# Substitutions in a Minibinder Against the Deferribacter Protein RecX

The target is the regulatory protein RecX from Deferribacter, possibly one domain of it; RecX proteins are best known as regulators of the recombinase RecA. The site poses a mixed chemical problem: a greasy patch lies among basic side chains, with a few acidic and polar groups close by. A binder must cover the patch without stranding charge, and must answer the positive groups without placing its own charges badly. Everything said here about binding comes from computed structures and computed comparisons, not from measurements.

Target sequence: MKKRSSTPEKYIFNLLAKKDYTKYELTQKLKNKFGINTEEINNILQRLEELQLIDDNRFKYRFILNKLLNGDGPYLIQQKLQQKGISVELNDIEDIAIKEGISLEKNAKNLILKKTSLINETDRLKLKKKTF

Starting binder sequence: MRTREGNTVYLESEDGLSTLRARIERRERNGEPVYVVTARIRRRPPPRGRRITLPREMEFTTEAYSEEEAEDRLEEFEELHAIYYRRVREELQ

Predicted complex (target, then binder):
Amino acid sequence: MKKRSSTPEKYIFNLLAKKDYTKYELTQKLKNKFGINTEEINNILQRLEELQLIDDNRFKYRFILNKLLNGDGPYLIQQKLQQKGISVELNDIEDIAIKEGISLEKNAKNLILKKTSLINETDRLKLKKKTF
Amino acid sequence: MRTREGNTVYLESEDGLSTLRARIERRERNGEPVYVVTARIRRRPPPRGRRITLPREMEFTTEAYSEEEAEDRLEEFEELHAIYYRRVREELQ
């Protein structure tokens, strides 16, 4: 059986079969992998959007909720989304936390406590190694 | 499960949640072969009290101009089914 070249559609379909991506991420991947122009890229992505198989608004909401549940603060979430081509206001992230019943104060407190615990363990291990 | 009889491919997810049926039909246009590749992707209805926003069925038709290109279109439809299956499963959690 002859090995066939990957097409832009096949490449994108393979990626999306595994997880969600933003339009920006897919655009960058197509530009890097293939020499196709922006108009061709947009045509491919628009068809997938019409089929509801990519959706930046859905990606944004699910990403924010998942990161909030994992204890991330709004600023870090905003920076991560910006890297994925999604602009979001800090207020919008805070509003989602309120809507979903997630305490931003509790997340910040737990993160500080966790970092303090790790620092103390590191210092204890350094002292132990020094004495022998 | 994936099965193939001649130019028709049937694929069913392991849990039976969604299927693909795709077919290559050879036709002739102005004395030249043209391959019409069709696909139907379907899911089961959700359990009672649940909703899935993705359409219950999607149909596709495209043209290819060689057997190799037609086979490439079939493979792409199989991958499209994998995307659809993942999204449907995620909505059901």

On the target, Phe13, Leu16, Ala17 and Leu51 sit in helices and Leu53 in a loop; together they form the greasy patch. Lys10, Lys18, Arg58 and Arg62 (helices) and Lys19 (loop) supply positive charge, while Glu9 (helix) and Asp20 (loop) are acidic. The binder, a 93-residue minibinder, lays one long helix across this surface, helped by a loop and a strand. In each section, "the parent" is the best design so far.

## 1. p.Glu76Met and p.Glu90Gln

This pair of substitutions in the binder's helix is predicted to be helpful, by a plain margin. In the parent, Glu76 hydrogen-bonds to target Thr7 and packs against Lys10 and Phe13; Met76 keeps only the Phe13 contact. Glu90 forms salt bridges with target Arg58 and Arg62 but lies near the like-charged Asp20, whereas Gln90 hydrogen-bonds to Asp20 and still packs on Arg62. Relief of the repulsion at Asp20 may contribute, though the two effects cannot be separated. Both substitutions enter the parent.

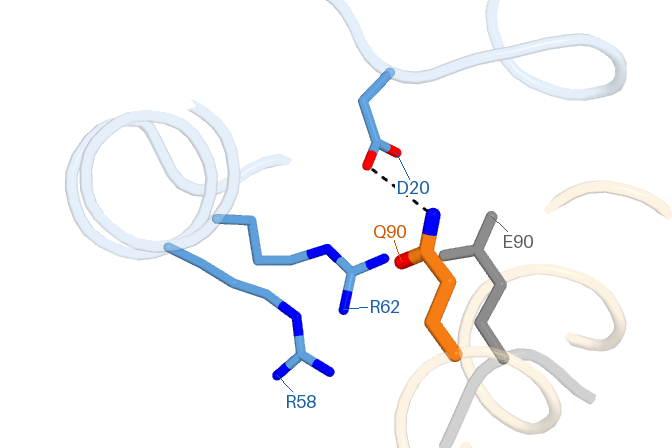
Close-up of p.Glu90Gln, with the old side chain gray, the new one orange and target residues Asp20, Arg58 and Arg62 blue. Here and below, any dashes link polar atoms that lie close in one sampled model; the text follows the consensus of the predictions, so the two can differ.

## 2. p.Gln90Asn

Shortening the side chain at helix position 90 is predicted to be strongly harmful. Gln90 hydrogen-bonds to target Asp20 and packs on Arg62. Asn90 carries the same amide on a shorter side chain, and the model does not place it reliably, so its contacts cannot be read. Reduced reach is a possible reason. The parent keeps Gln90.

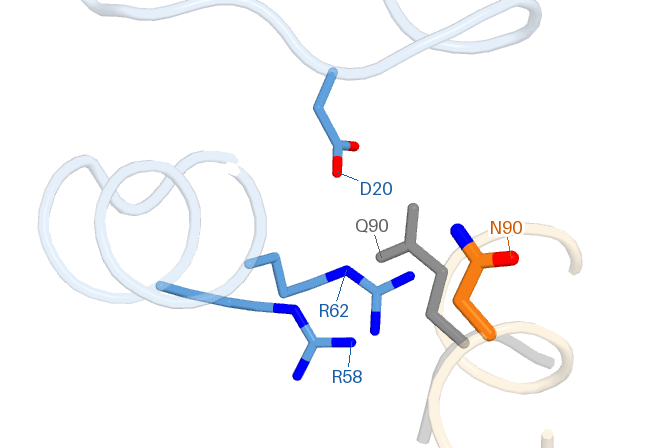
Close-up of p.Gln90Asn, with target residues Asp20, Arg58 and Arg62.

## 3. p.Glu68Tyr and p.Asp72Ser

Made together near the start of the binder's helix, these substitutions are predicted to be strongly harmful. Glu68 has no steady contact in the parent, and Tyr68 gains packing against target Arg4. Asp72 forms a salt bridge with target Lys10, which Ser72 replaces with a hydrogen bond. Loss of negative charge facing a basic region probably matters, but the pair hides each share. The parent is unchanged.

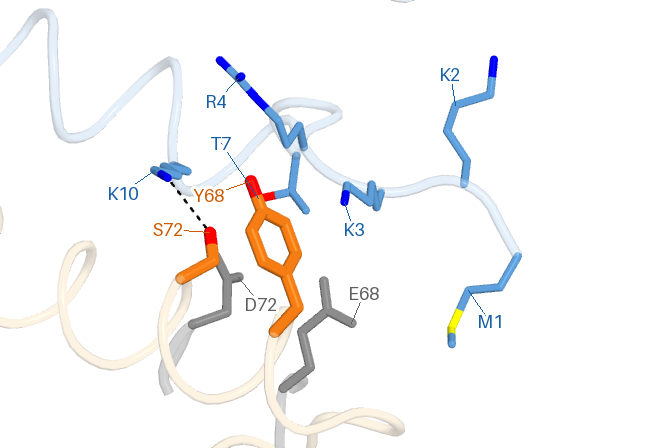
Close-up of p.Glu68Tyr and p.Asp72Ser, with target residues Met1, Lys2, Lys3, Arg4, Thr7 and Lys10.

## 4. p.Ser66Ile and p.Glu75Gly

The variant joins a loop substitution to one in the helix, and is predicted to be strongly harmful. Position 66 has no steady target contact with either residue. Glu75, by contrast, forms salt bridges with target Arg4 and Lys10, and Gly75, lacking a side chain, touches nothing steadily. The lost ion pairs are the likelier cause, although Ile66 is not cleared of blame. Neither substitution is carried forward.

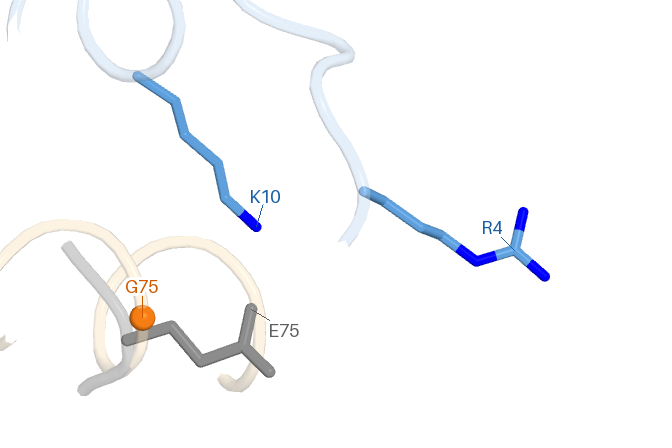
Close-up of p.Glu75Gly, with target residues Arg4 and Lys10.

## 5. p.Leu80Ile

Swapping one greasy isomer for another at helix position 80 is predicted to be harmful, by a plain margin. Leu80 packs on target Phe13 and Leu53; Ile80 retains Phe13 but loses Leu53. Elsewhere, binder Glu68 gains a salt bridge with target Arg4 and Gln90 a hydrogen bond to Arg58, yet these do not compensate. The changed side-chain shape seems to cover the patch less fully. Leu80 stays in the parent.

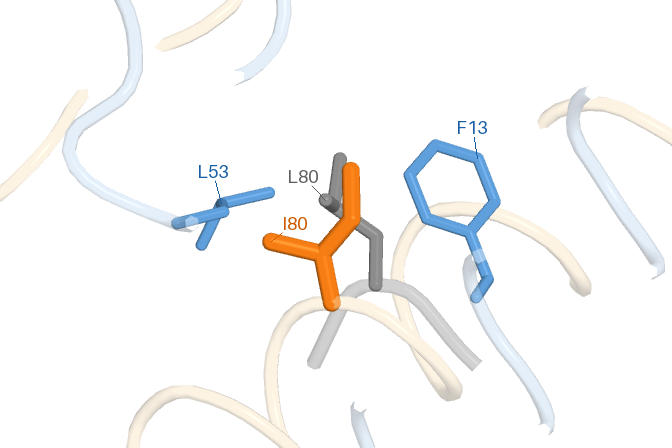
Close-up of p.Leu80Ile, with target residues Phe13 and Leu53.

## 6. p.Ser66Phe and p.Leu80Met

Here a loop substitution accompanies another at helix position 80, and the variant is predicted to be strongly harmful. Ser66 has no steady contact in the parent, while Leu80 packs on target Phe13 and Leu53. Neither Phe66 nor Met80 is placed reliably, so the contacts offer no explanation and the blame cannot be divided. The parent stands.

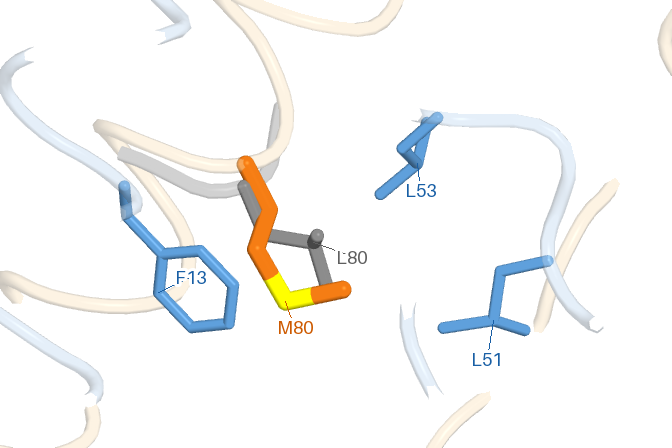
Close-up of p.Leu80Met, with target residues Phe13, Leu51 and Leu53.

## 7. p.Glu79Ile

Replacing an acid with a branched greasy residue in the middle of the helix is predicted to be helpful, and by a large margin. Glu79 packs on target Phe13; Ile79 packs on Phe13, Lys10 and Asn14. Neighbouring Met76 also gains contacts with target Glu9 and Lys10. A nonpolar side chain plausibly suits Phe13 better than a charged one. Ile79 joins the parent.

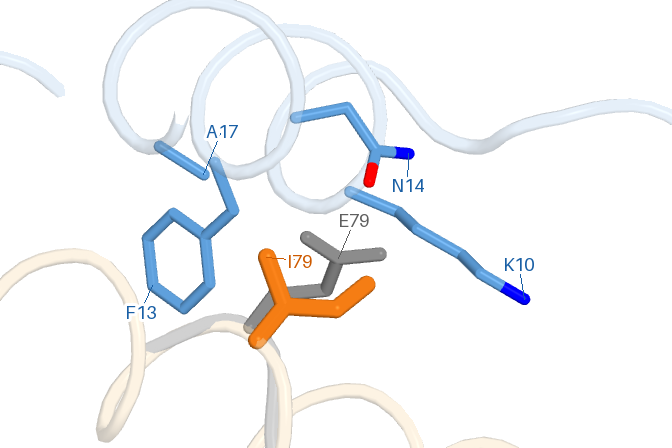
Close-up of p.Glu79Ile, with target residues Lys10, Phe13, Asn14 and Ala17.

## 8. p.Arg73Trp and p.Arg87Glu

Two helix arginines are replaced at once, a change predicted to be strongly harmful. Arg73 makes only slight contact with target Glu9, and Trp73 makes none that is steady. Arg87 hydrogen-bonds to the backbone of target Gln52 and packs on Arg58 despite their like charges. Glu87 instead forms salt bridges with Arg58 and Arg62, but sits near the acidic Asp20 and loses the Gln52 bond. Two hydrogen bonds also vanish: Arg86 to the backbone of Lys19, and Gln90 to Asp20. New repulsion at Asp20 may outweigh the added ion pairs. The parent retains both arginines.

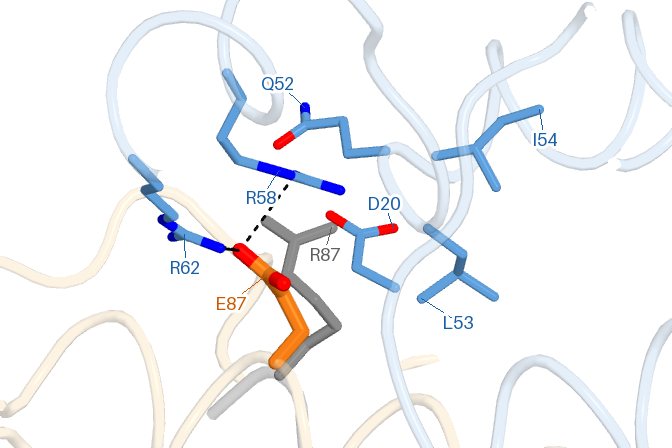
Close-up of p.Arg87Glu, with target residues Asp20, Gln52, Leu53, Ile54, Arg58 and Arg62.

## 9. p.Arg86Phe and p.Glu91Asp

These two substitutions toward the end of the helix are predicted to be harmful, by a plain margin. Arg86 forms a salt bridge with target Asp20, hydrogen-bonds to the backbone of Leu16 and Lys19, and packs on Lys18 and Lys19. Phe86 keeps only packing, on Ala17, Lys18 and Lys19. At position 91, a slight contact with target Arg58 becomes a salt bridge. That gain evidently does not offset the whole change, and lost polar contacts at position 86 are a reasonable suspect. The parent is kept.

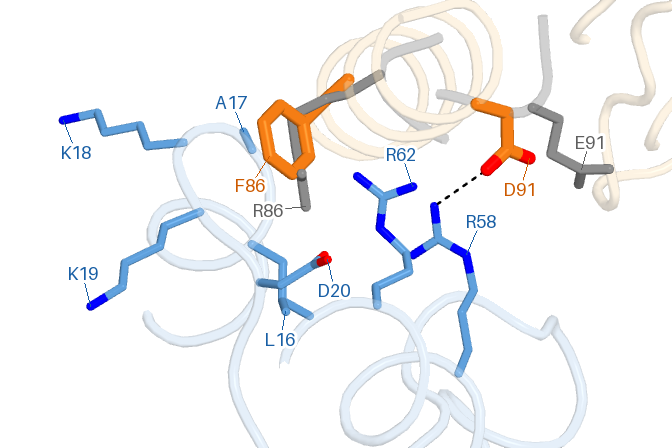
Close-up of p.Arg86Phe and p.Glu91Asp, with target residues Leu16, Ala17, Lys18, Lys19, Asp20, Arg58 and Arg62.

## 10. p.Arg86Gln

Tested alone, this substitution is predicted to be strongly harmful. Where Arg86 pairs with target Asp20 and hydrogen-bonds to the backbone of Leu16 and Lys19, Gln86 only grazes Leu16, Ala17, Lys18 and Lys19. Binder Arg87 turns to Asp20, forming a salt bridge but giving up its bond to the Gln52 backbone. A neutral, shorter side chain probably cannot replace the arginine. Arg86 remains.

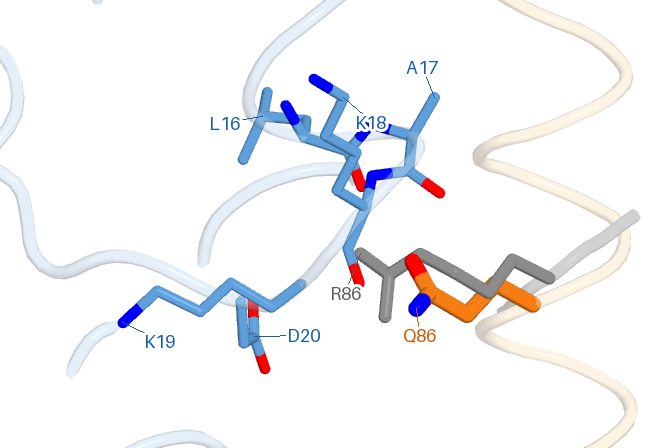
Close-up of p.Arg86Gln, with target residues Leu16, Ala17, Lys18, Lys19 and Asp20.

## 11. p.Ile79Phe

An aromatic ring at helix position 79 is predicted to be harmless, ranking about level with the parent. Both Ile79 and Phe79 pack on target Lys10, Phe13 and Asn14. Binder Ala82 gains a contact with target Ala17, while Met76 loses one with Glu9. The position appears to accept either greasy shape. With no gain shown, the parent keeps Ile79.

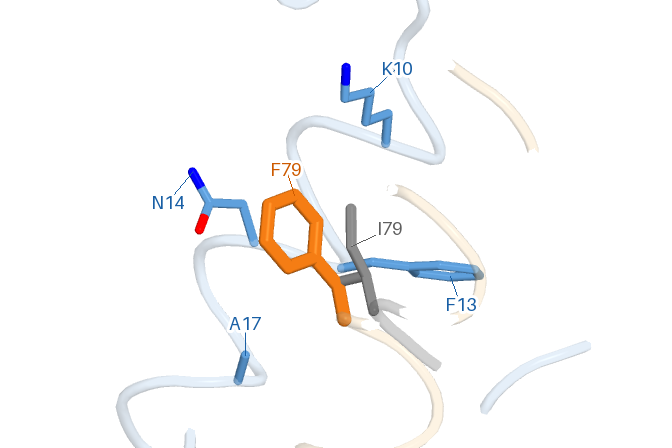
Close-up of p.Ile79Phe, with target residues Lys10, Phe13, Asn14 and Ala17.

## 12. p.Arg86Asn

This further substitution at position 86 is predicted to be strongly harmful. Arg86's salt bridge with target Asp20 and its packing on Lys18 and Lys19 disappear; Asn86 has one hydrogen bond, to the backbone of Ala17. Met76 also loses target Glu9, and Ile79 loses Lys10. As a small neutral residue, asparagine likely lacks both the charge and the reach. The parent is unaltered.

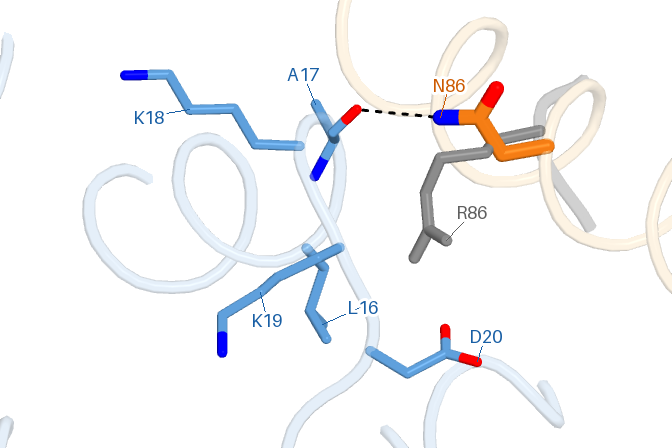
Close-up of p.Arg86Asn, with target residues Leu16, Ala17, Lys18, Lys19 and Asp20.

## 13. p.Met76Tyr and p.Arg87Ser

Combined on the helix, these substitutions are predicted to be strongly harmful. Met76 packs on target Glu9, Lys10 and Phe13, and Arg87 bonds to the Gln52 backbone and packs on Arg58. The model settles on no dependable position for Tyr76 or Ser87, so the contacts cannot show which matters more. The parent retains Met76 and Arg87.

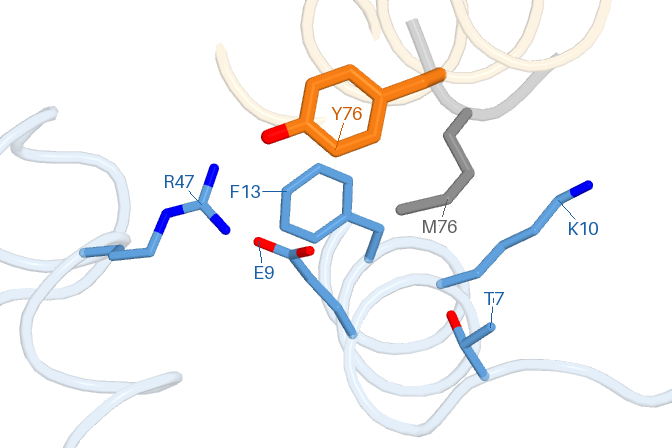
Close-up of p.Met76Tyr, with target residues Thr7, Glu9, Lys10, Phe13 and Arg47.

## 14. p.Thr53Glu and p.Glu91Leu

A loop substitution and one near the helix end together are predicted to be strongly harmful. Position 53 brushes target Gln52, and position 91 brushes Arg58, before and after alike. Binder Leu54 gains a backbone hydrogen bond to Gln52; Arg86 gains packing on Ala17 but loses its bond to the Lys19 backbone. These modest shifts do not account for so large a drop. The parent stays put.

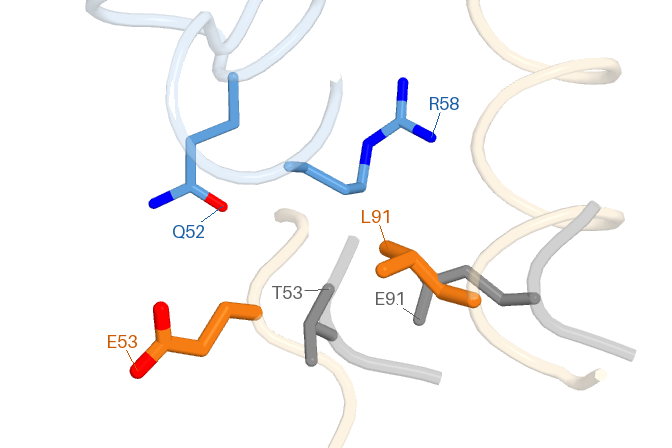
Close-up of p.Thr53Glu and p.Glu91Leu, with target residues Gln52 and Arg58.

## 15. p.Glu75Lys and p.Ile83Tyr

This helix pair is predicted to be harmful, by a plain margin. Glu75 forms a salt bridge with target Lys10, which Lys75, now like-charged, merely brushes. Ile83 packs on target Phe13, Leu16, Ala17 and Leu53; Tyr83 loses Phe13 but gains a hydrogen bond to the Leu53 backbone. The charge reversal at 75 is a likely contributor, though not an isolated one. Neither substitution enters the parent.

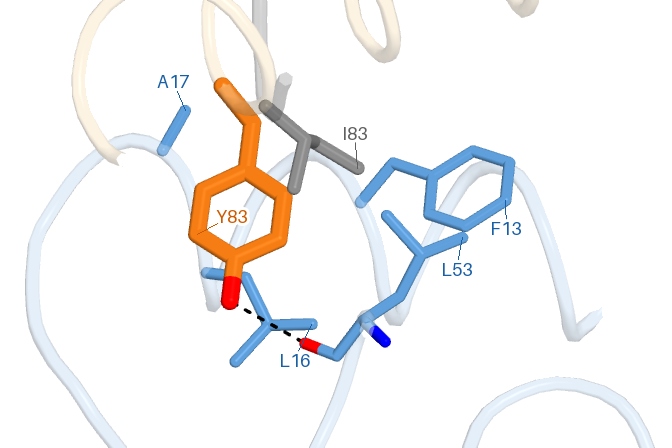
Close-up of p.Ile83Tyr, with target residues Phe13, Leu16, Ala17 and Leu53.

## 16. p.Leu20Ile and p.Ile83Val

One substitution on a strand away from the interface and one in the helix are together predicted to be helpful, by a plain margin. Position 20 has no steady target contact in either form. Val83 keeps all of Ile83's packing, on target Phe13, Leu16, Ala17 and Leu53. Binder Thr53 gains a backbone hydrogen bond to Gln52, and Arg86 gains Ala17, while Met76 loses Glu9. The slightly smaller valine may fit well, but Ile20 could also contribute. Both are carried forward.

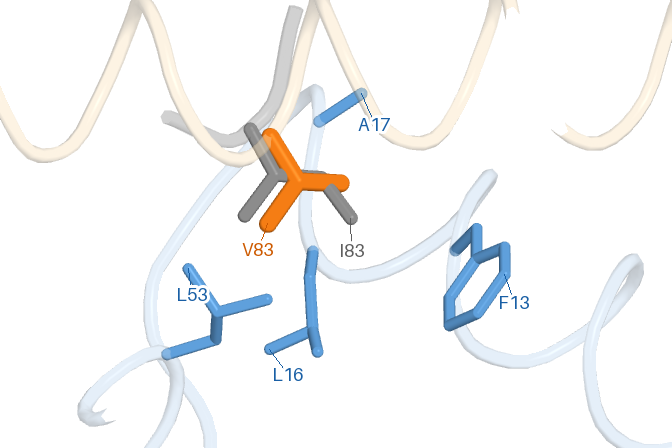
Close-up of p.Ile83Val, with target residues Phe13, Leu16, Ala17 and Leu53.

## 17. p.Ile79Phe and p.Arg87Gln

This helix pair is predicted to be harmless, with no clear difference from the parent. Phe79 again matches Ile79's packing on target Lys10, Phe13 and Asn14. Arg87 gives up its bond to the Gln52 backbone, but Gln87 hydrogen-bonds to Asp20, Arg58 and Arg62 and still packs on Leu53. A neutral polar side chain may avoid repulsion from the arginines while keeping useful contacts. The parent nevertheless keeps Ile79 and Arg87.

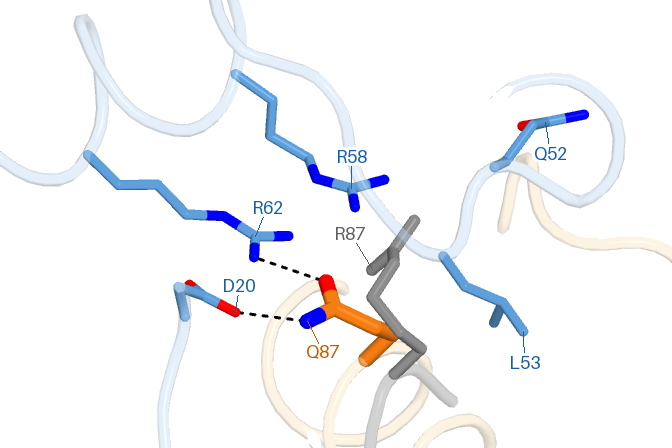
Close-up of p.Arg87Gln, with target residues Asp20, Gln52, Leu53, Arg58 and Arg62.

## 18. p.Met76Phe

Placing an aromatic ring at helix position 76 is predicted to be strongly harmful. Met76 packs on target Lys10 and Phe13; Phe76 holds both and adds Glu9. Binder Thr53, far along the chain, loses its hydrogen bonds to Gln52. The local contacts do not explain the drop, though a rigid ring may fit less well than flexible methionine. Met76 stays.

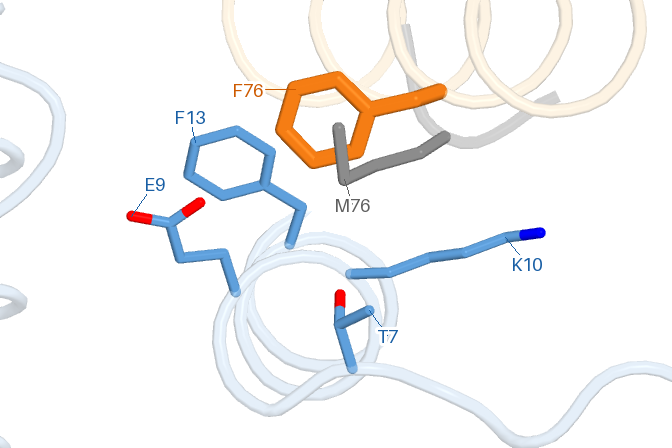
Close-up of p.Met76Phe, with target residues Thr7, Glu9, Lys10 and Phe13.

## The final design

The best design is the parent that emerges from p.Leu20Ile and p.Ile83Val. It also carries Met76, Ile79 and Gln90, and is predicted to be far better than the starting binder.

Final binder sequence: MRTREGNTVYLESEDGLSTIRARIERRERNGEPVYVVTARIRRRPPPRGRRITLPREMEFTTEAYSEEEAEDRLEMFEILHAVYYRRVRQELQ

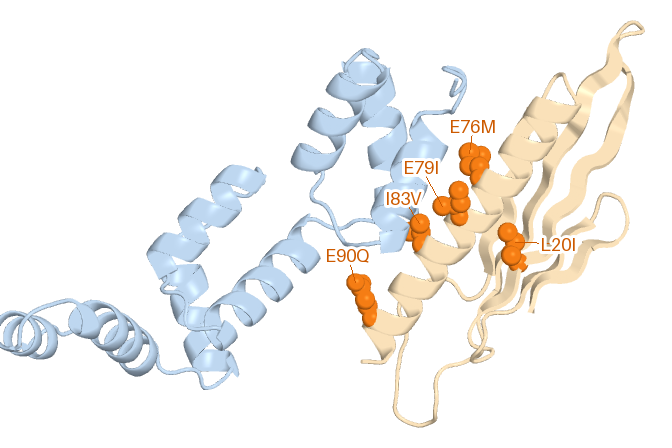
The whole final complex, with the target pale blue, the binder pale orange and the side chains that differ from the start shown as orange spheres.

## What this target wants from a binder

The predictions favor a helix with a greasy centre and polar or charged flanks. Facing target Phe13, position 79 wants a nonpolar side chain: isoleucine is far better than glutamate, and phenylalanine serves about equally. Position 80 favors leucine over isoleucine; methionine also fares badly there, but only alongside another substitution. Position 83 suits a compact branched residue, with valine in the best design, though its benefit is not isolated. At 76, methionine is favored and aromatic rings are best avoided.

Position 86 wants arginine, which reaches target Asp20 and nearby backbone; every replacement tried there ranks lower. Position 90 favors glutamine over the shorter asparagine. Position 87 accepts arginine or, apparently, glutamine, while glutamate and serine appear only in poor pairs. Acids at 72 and 75 answer target Lys10, and removing them coincides with losses, again only in pairs. Around this basic rim, the cautious course is to keep those acids, avoid adding negative charge beside Asp20, and not assume that more contacts mean a better predicted binder.